Scientist: The binder covers a mostly helical surface of a bacterial anti-sigma factor antagonist, where leucines and isoleucines lie among small polar side chains.

The target sequence is: MEIQQREQEGVLVFELSGKIIGGPDASKINDKLHEFSESGHLHVVADLSKVNWMNSSGLGIIISALTTVRNAGGELKIAAATEKIKNLLTITKLTNVIKLYDTVEEAIADF

The starting binder is: SDIEDLLKQLKKAVEKLDEKEVEKVFNEIVENVSGKKSKHLRPFLEIFKELVEKNKDDPETLLIILEALYDYVKSVVNQ

The predicted pose of the binder on its target:
Amino acid sequence: MEIQQREQEGVLVFELSGKIIGGPDASKINDKLHEFSESGHLHVVADLSKVNWMNSSGLGIIISALTTVRNAGGELKIAAATEKIKNLLTITKLTNVIKLYDTVEEAIADF
Amino acid sequence: SDIEDLLKQLKKAVEKLDEKEVEKVFNEIVENVSGKKSKHLRPFLEIFKELVEKNKDDPETLLIILEALYDYVKSVVNQ
Repeated sequence: MEIQQREQEGVLVFELSGKIIGGPDASKINDKLHEFSESGHLHVVADLSKVNWMNSSGLGIIISALTTVRNAGGELKIAAATEKIKNLLTITKLTNVIKLYDTVEEAIADF
Repeated sequence: SDIEDLLKQLKKAVEKLDEKEVEKVFNEIVENVSGKKSKHLRPFLEIFKELVEKNKDDPETLLIILEALYDYVKSVVNQ
């Protein structure tokens, strides 16, 4: 999994690429979020437009990122997930806990 | 090791869909790992408990959530 980040309109955008399947990527995401959270209220968008696969371990990474952001007083939103990824998030009811958006711009606008 | 035995207990509880035992063993793991690993594990439990409650009547989906917990815990412990 590849991770790129940028700031857009005061929002941290994580651009994730490839397969979200667990392993050391969980620590990388959490360490980066902790670095940013030290500056106060953290608004984060996870851009899943380039994610083609996610398993149960990948679901755990998303949940962990959400808890890290919320513990820092922030909010995590998901944008641009493919149909397959949206279905996984929907059947597990994670969509009741985290908001999904069709585009990064829509997610940013709703902070 | 104690951690290896706890991971085996966790996997067994997940396979049984025993969410109360999963929470119990998860908390024991948190008490037996380093502070850095504990820092990653503690916040996870709160969202996990919410998802379990929302899915407790759907065993297939509950298993997905419990497997997500197991895989995440194993990955943190084995870092």

How do they meet?

Colleague: Binder helix 3 lays P43, F44, I47 and L51 across a patch that includes target I63, L66, T67 and L94. Helix 4 reaches target S56, S57, L59, S64 and T92. All structures and outcomes here are computed predictions, not measurements. Each round edits the reference, meaning the best design so far.

Scientist: What happens with K54N/I65F/Y72R?

Colleague: It ranks far worse. In the reference, binder K54 lies against target K93 and N96, I65 meets target T92, and Y72 hydrogen-bonds to target S64. The edited binder cannot be placed reliably, so its contacts are unknown, and no single edit can be blamed.

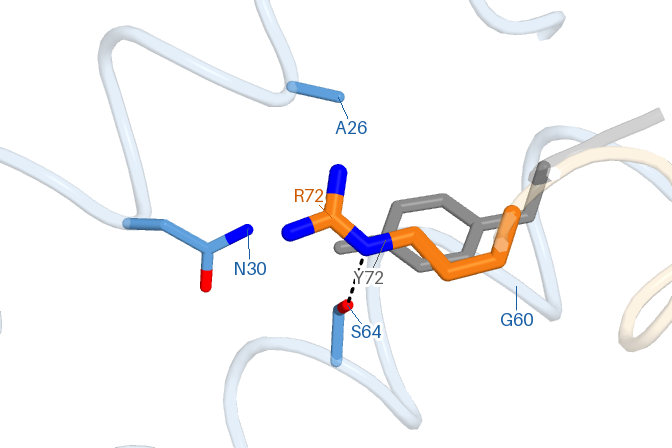
Y72R is shown with the old side chain gray, the new one orange, and target A26, N30, G60 and S64 blue. These views use one predicted model apiece and draw its polar contacts as dashes; only those that persist from model to model count as bonds in the text.

Scientist: And L51T/K54M/A68Q?

Colleague: Predicted affinity falls sharply, with no dependable pose. Binder L51 normally touches target I63 and L94, while A68 sits against target S56 and L59. Threonine may give up hydrophobic contact and glutamine may crowd the alanine's space, but neither is separated from K54M.

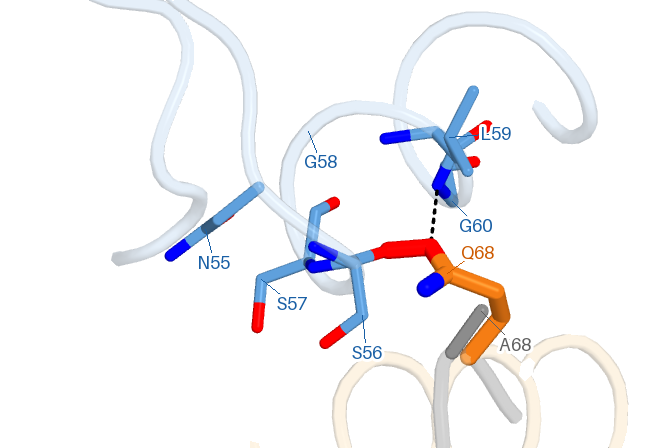
A68Q is shown beside target S56, S57, L59 and G60.

Scientist: What does N55T do alone?

Colleague: It ranks about the same, so the reference stays. Binder N55 hydrogen-bonds to the backbone of target T92. Threonine rests against that residue instead, and binder L51 gains contact with target K93. The new packing may offset the lost bond.

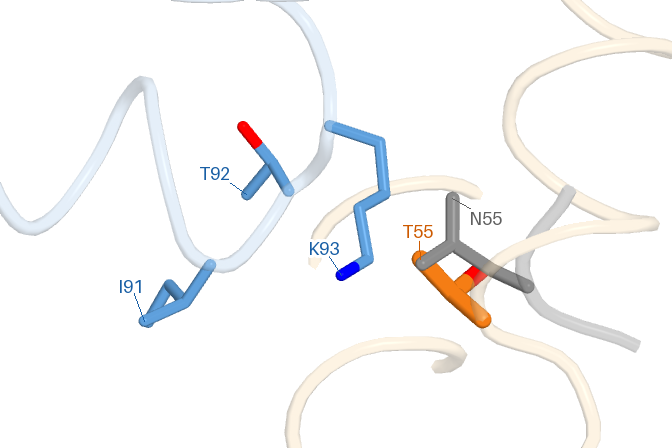
Binder edit N55T is shown with target I91, T92 and K93.

Scientist: How about L51M/N55H/T61W?

Colleague: These edits are predicted to destabilize the complex greatly, leaving its arrangement uncertain. Binder N55 and T61 both meet target T92, with L51 nearby on target L94. Histidine and tryptophan rings could overcrowd that corner.

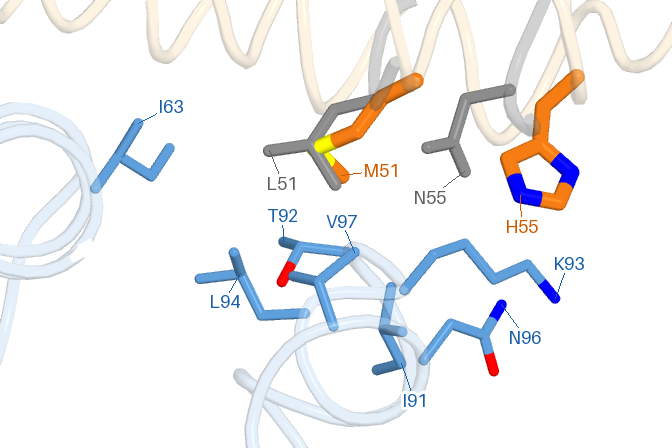
L51M/N55H is shown near target I63, T92, K93 and L94.

Scientist: What comes of F44H/E67S/Q79L?

Colleague: It ranks worse, and no trustworthy pose emerges. Binder F44 covers target G60, I63 and S64, E67 only grazes target S56, and Q79, at the chain's end, hydrogen-bonds to target S27. Histidine is more polar than phenylalanine, and a leucine side chain cannot hydrogen-bond, so either could contribute.

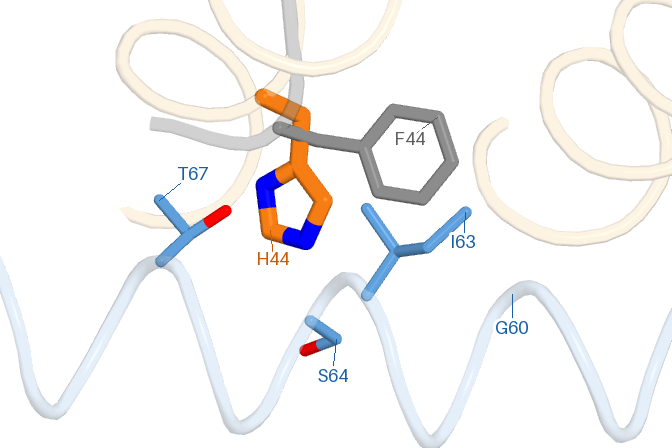
F44H is shown with target G60, I63, S64 and T67.

Scientist: And H40Y/L51I?

Colleague: Predicted affinity falls, with the new contacts unresolved. Binder H40, in helix 3, just brushes target N30 and D31. Isoleucine keeps position 51 hydrophobic but branches closer to the backbone, which might fit target I63 and L94 less well. The larger tyrosine could also be responsible.

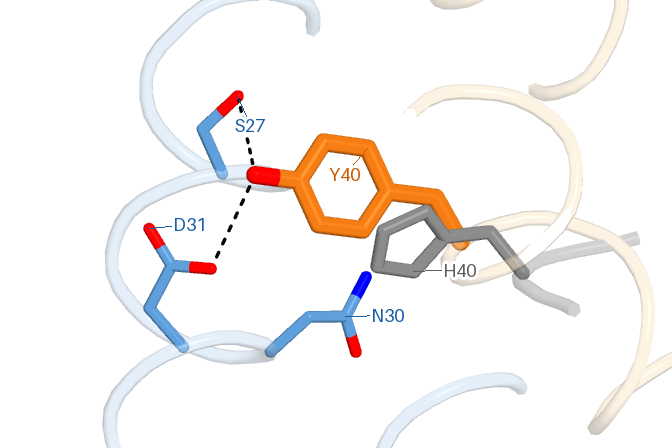
H40Y is shown near target S27, N30 and D31.

Scientist: How does F44Y/E67L fare?

Colleague: It ranks worse and cannot be positioned with confidence. Tyrosine keeps the ring of binder F44 but adds a hydroxyl, which may be costly to bury near target I63. E67L also removes a charge at the interface's edge, so the cause stays open.

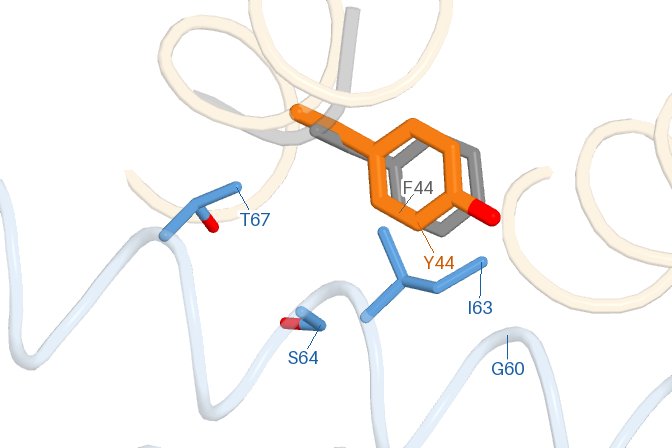
F44Y is shown beside target G60, I63, S64 and T67.

Scientist: What about L51Y/N55S?

Colleague: Predicted affinity drops steeply, and the pose is uncertain. Tyrosine may be too bulky for the leucine's place against target I63 and L94, while serine may be too short to reach the backbone of target T92.

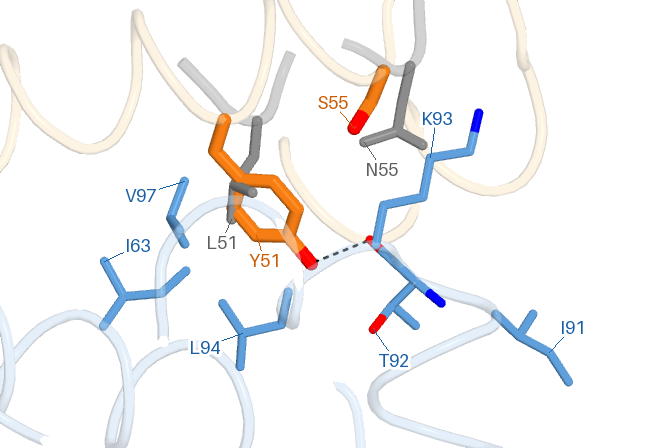
L51Y/N55S is shown with target I63, T92, L94 and V97.

Scientist: What does P43I/I47K give?

Colleague: A design that ranks far worse, with no reliable placement. Binder P43 rests on target T67, and I47 on target I63 and L66. Burying a charged lysine against those hydrocarbon side chains is a plausible penalty, although replacing proline could also alter the helix.

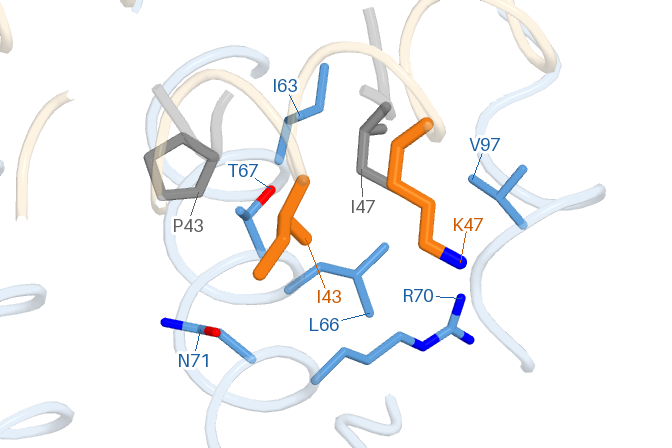
P43I/I47K is shown with target I63, L66, T67 and V97.

Scientist: And N55S by itself?

Colleague: It is predicted to destabilize the complex, and its contacts cannot be read reliably. Since threonine is tolerated here, shortening alone seems an incomplete explanation. Serine may lose the asparagine's hydrogen bond to target T92 while lacking the methyl group that could help threonine compensate.

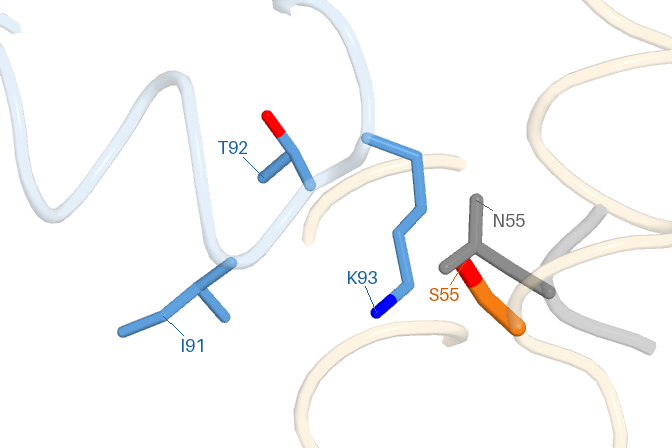
Binder edit N55S is shown beside target I91, T92 and K93.

Scientist: What happens with K39L?

Colleague: Predicted affinity is essentially unchanged. Neither lysine nor leucine keeps a lasting contact with the target from this helix 3 position, which probably explains the indifference. The starting design remains the reference.

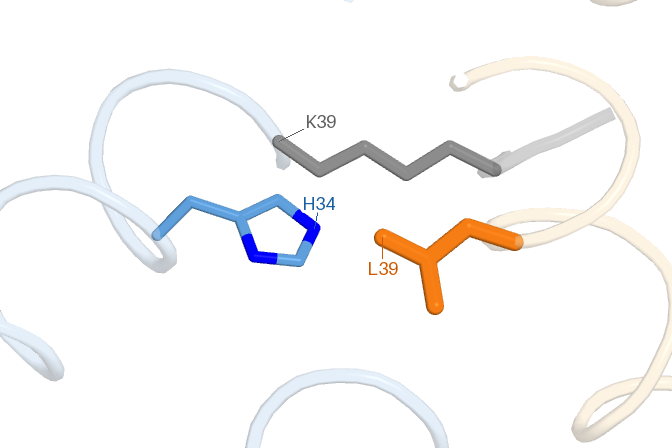
K39L is shown with target H34.

Scientist: How does H40V/Y72Q do?

Colleague: It ranks better and becomes the reference. Valine gives up the histidine's faint contact with target N30 and D31. Glutamine lies against target G60, replacing the tyrosine's contact and hydrogen bond with target S64. Binder I64 gains target S56, while F44 loses target G60 and L51 loses target I63. These mixed changes do not clearly explain the gain, and neither edit is isolated.

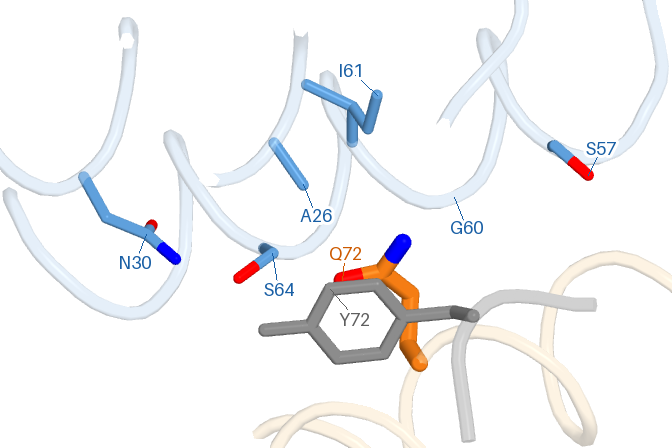
Y72Q is shown with target S57, G60, I61 and S64.

Scientist: From that reference, what about L62R/Y70R/Q72H?

Colleague: It ranks far worse, without a credible pose. Binder L62 and Y70, in helix 4, have no persistent target contact, so arginines there might disturb the binder's own fold. Histidine may also fit less well than flexible glutamine against target G60.

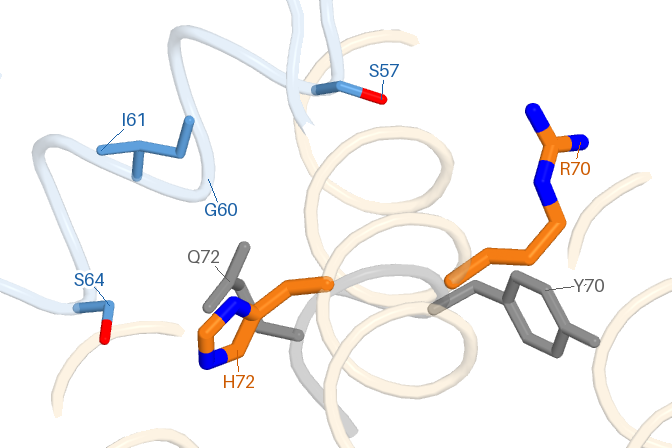
Y70R/Q72H is shown near target S57, G60, I61 and S64.

Scientist: And L51E/Q72H?

Colleague: The pair is predicted to destabilize the complex severely, and the new contacts are unknown. Binder L51 now lies against target K93 and L94. Glutamate could in principle pair with the lysine, but burying its charge beside the leucine may cost more. Q72H appears in the previous round too and may share the blame.

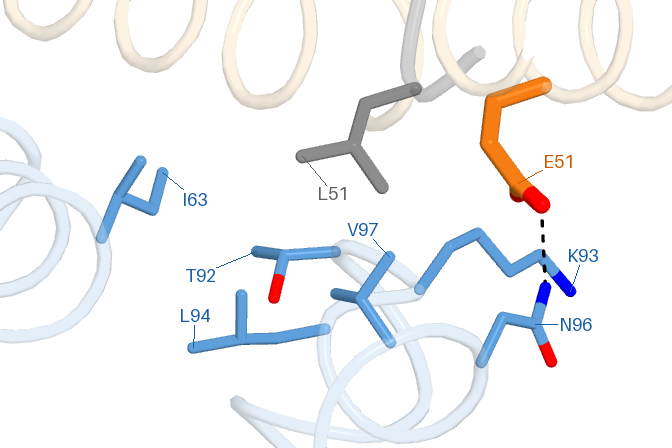
L51E is shown with target I63, K93, L94 and V97.

Scientist: What does I64F do?

Colleague: Predicted affinity rises, and the edit joins the reference. Binder I64, in helix 4, touches target S56. Phenylalanine keeps that contact and extends to target N55, L59, L88 and T92. Binder T61 also gains target I91, while binder N55 loses some packing against target T92. The broad ring probably fills a partly hydrophobic space that isoleucine leaves open.

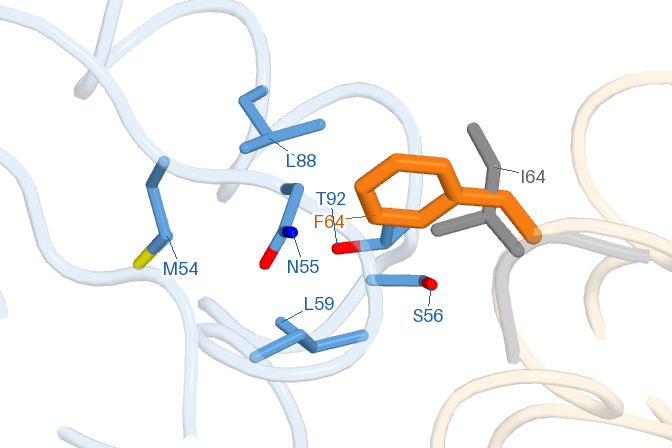
I64F is shown among target N55, S56, L59, L88 and T92.

Scientist: How about K54E?

Colleague: The ranking holds about level, so the edit is not kept in this round. Lysine touches target K93 and N96, whereas glutamate stays against K93 and hydrogen-bonds to N96. Exposed polar groups compete with water, which may be why the new bond brings no clear benefit.

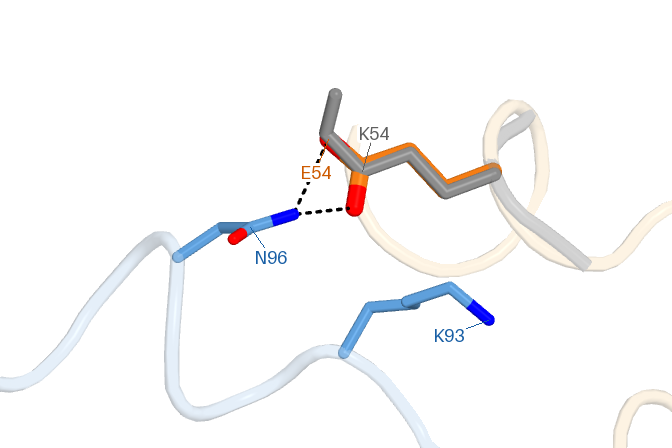
K54E is shown beside target K93 and N96.

Scientist: And L17G/K54E/S75F?

Colleague: It ranks better, and all three edits are carried forward. Binder S75, in helix 4, has no sustained target contact, but phenylalanine reaches target A26 and S27, and binder Q72 gains target I61. E54 again touches target K93 and hydrogen-bonds to N96. Binder position 17, in a loop, makes no lasting target contact before or after. Since K54E alone is neutral, the extra surface covered by F75 is a plausible cause, but L17G cannot be excluded.

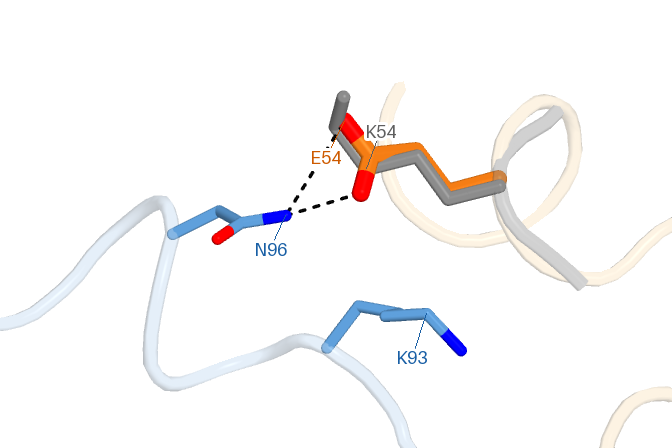
K54E is shown with target K93 and N96.

Scientist: Which design is best overall?

Colleague: The one carrying L17G/H40V/K54E/I64F/Y72Q/S75F, which ranks far better than the start and has a confidently predicted interface.

Its sequence is: SDIEDLLKQLKKAVEKGDEKEVEKVFNEIVENVSGKKSKVLRPFLEIFKELVEENKDDPETLLFILEALYDQVKFVVNQ

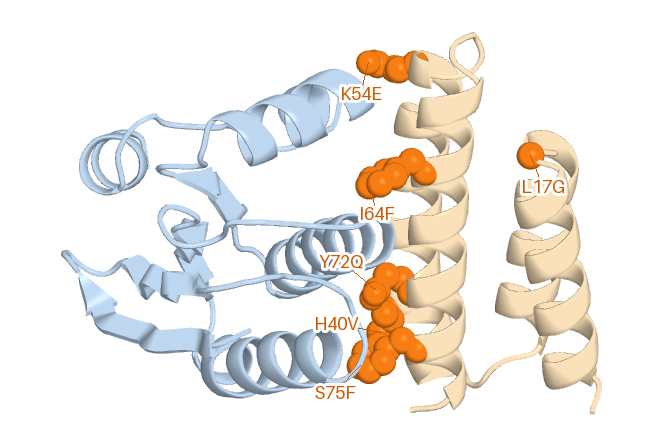
The whole final complex is shown with the target pale blue, the binder pale orange, and side chains that differ from the start as orange spheres.

Scientist: So what does this target want from a binder?

Colleague: The predictions favor a hydrophobic face on helix 3, with binder F44 on target I63 and S64, I47 on target I63, L66, T67 and V97, and L51 on target K93 and L94. On helix 4, the clearest preference is for phenylalanine at 64, reaching target L59 and L88. A small A68, a flexible polar Q72 and an aromatic F75 also appear suitable, though that evidence comes from combined edits.

Polar groups border this core. Binder D71 hydrogen-bonds to target S57, and binder N55 to the backbone of target T92. Position 55 tolerates threonine but fares worse with serine, while 54 accepts lysine or glutamate.

The predictions disfavor combinations that add polarity at binder 44 or 47, replace L51, enlarge 61, 65 or 68, or put arginine or histidine at 72. Extra bulk seems most useful where it reaches uncovered target surface and leaves the existing hydrophobic side chains in place.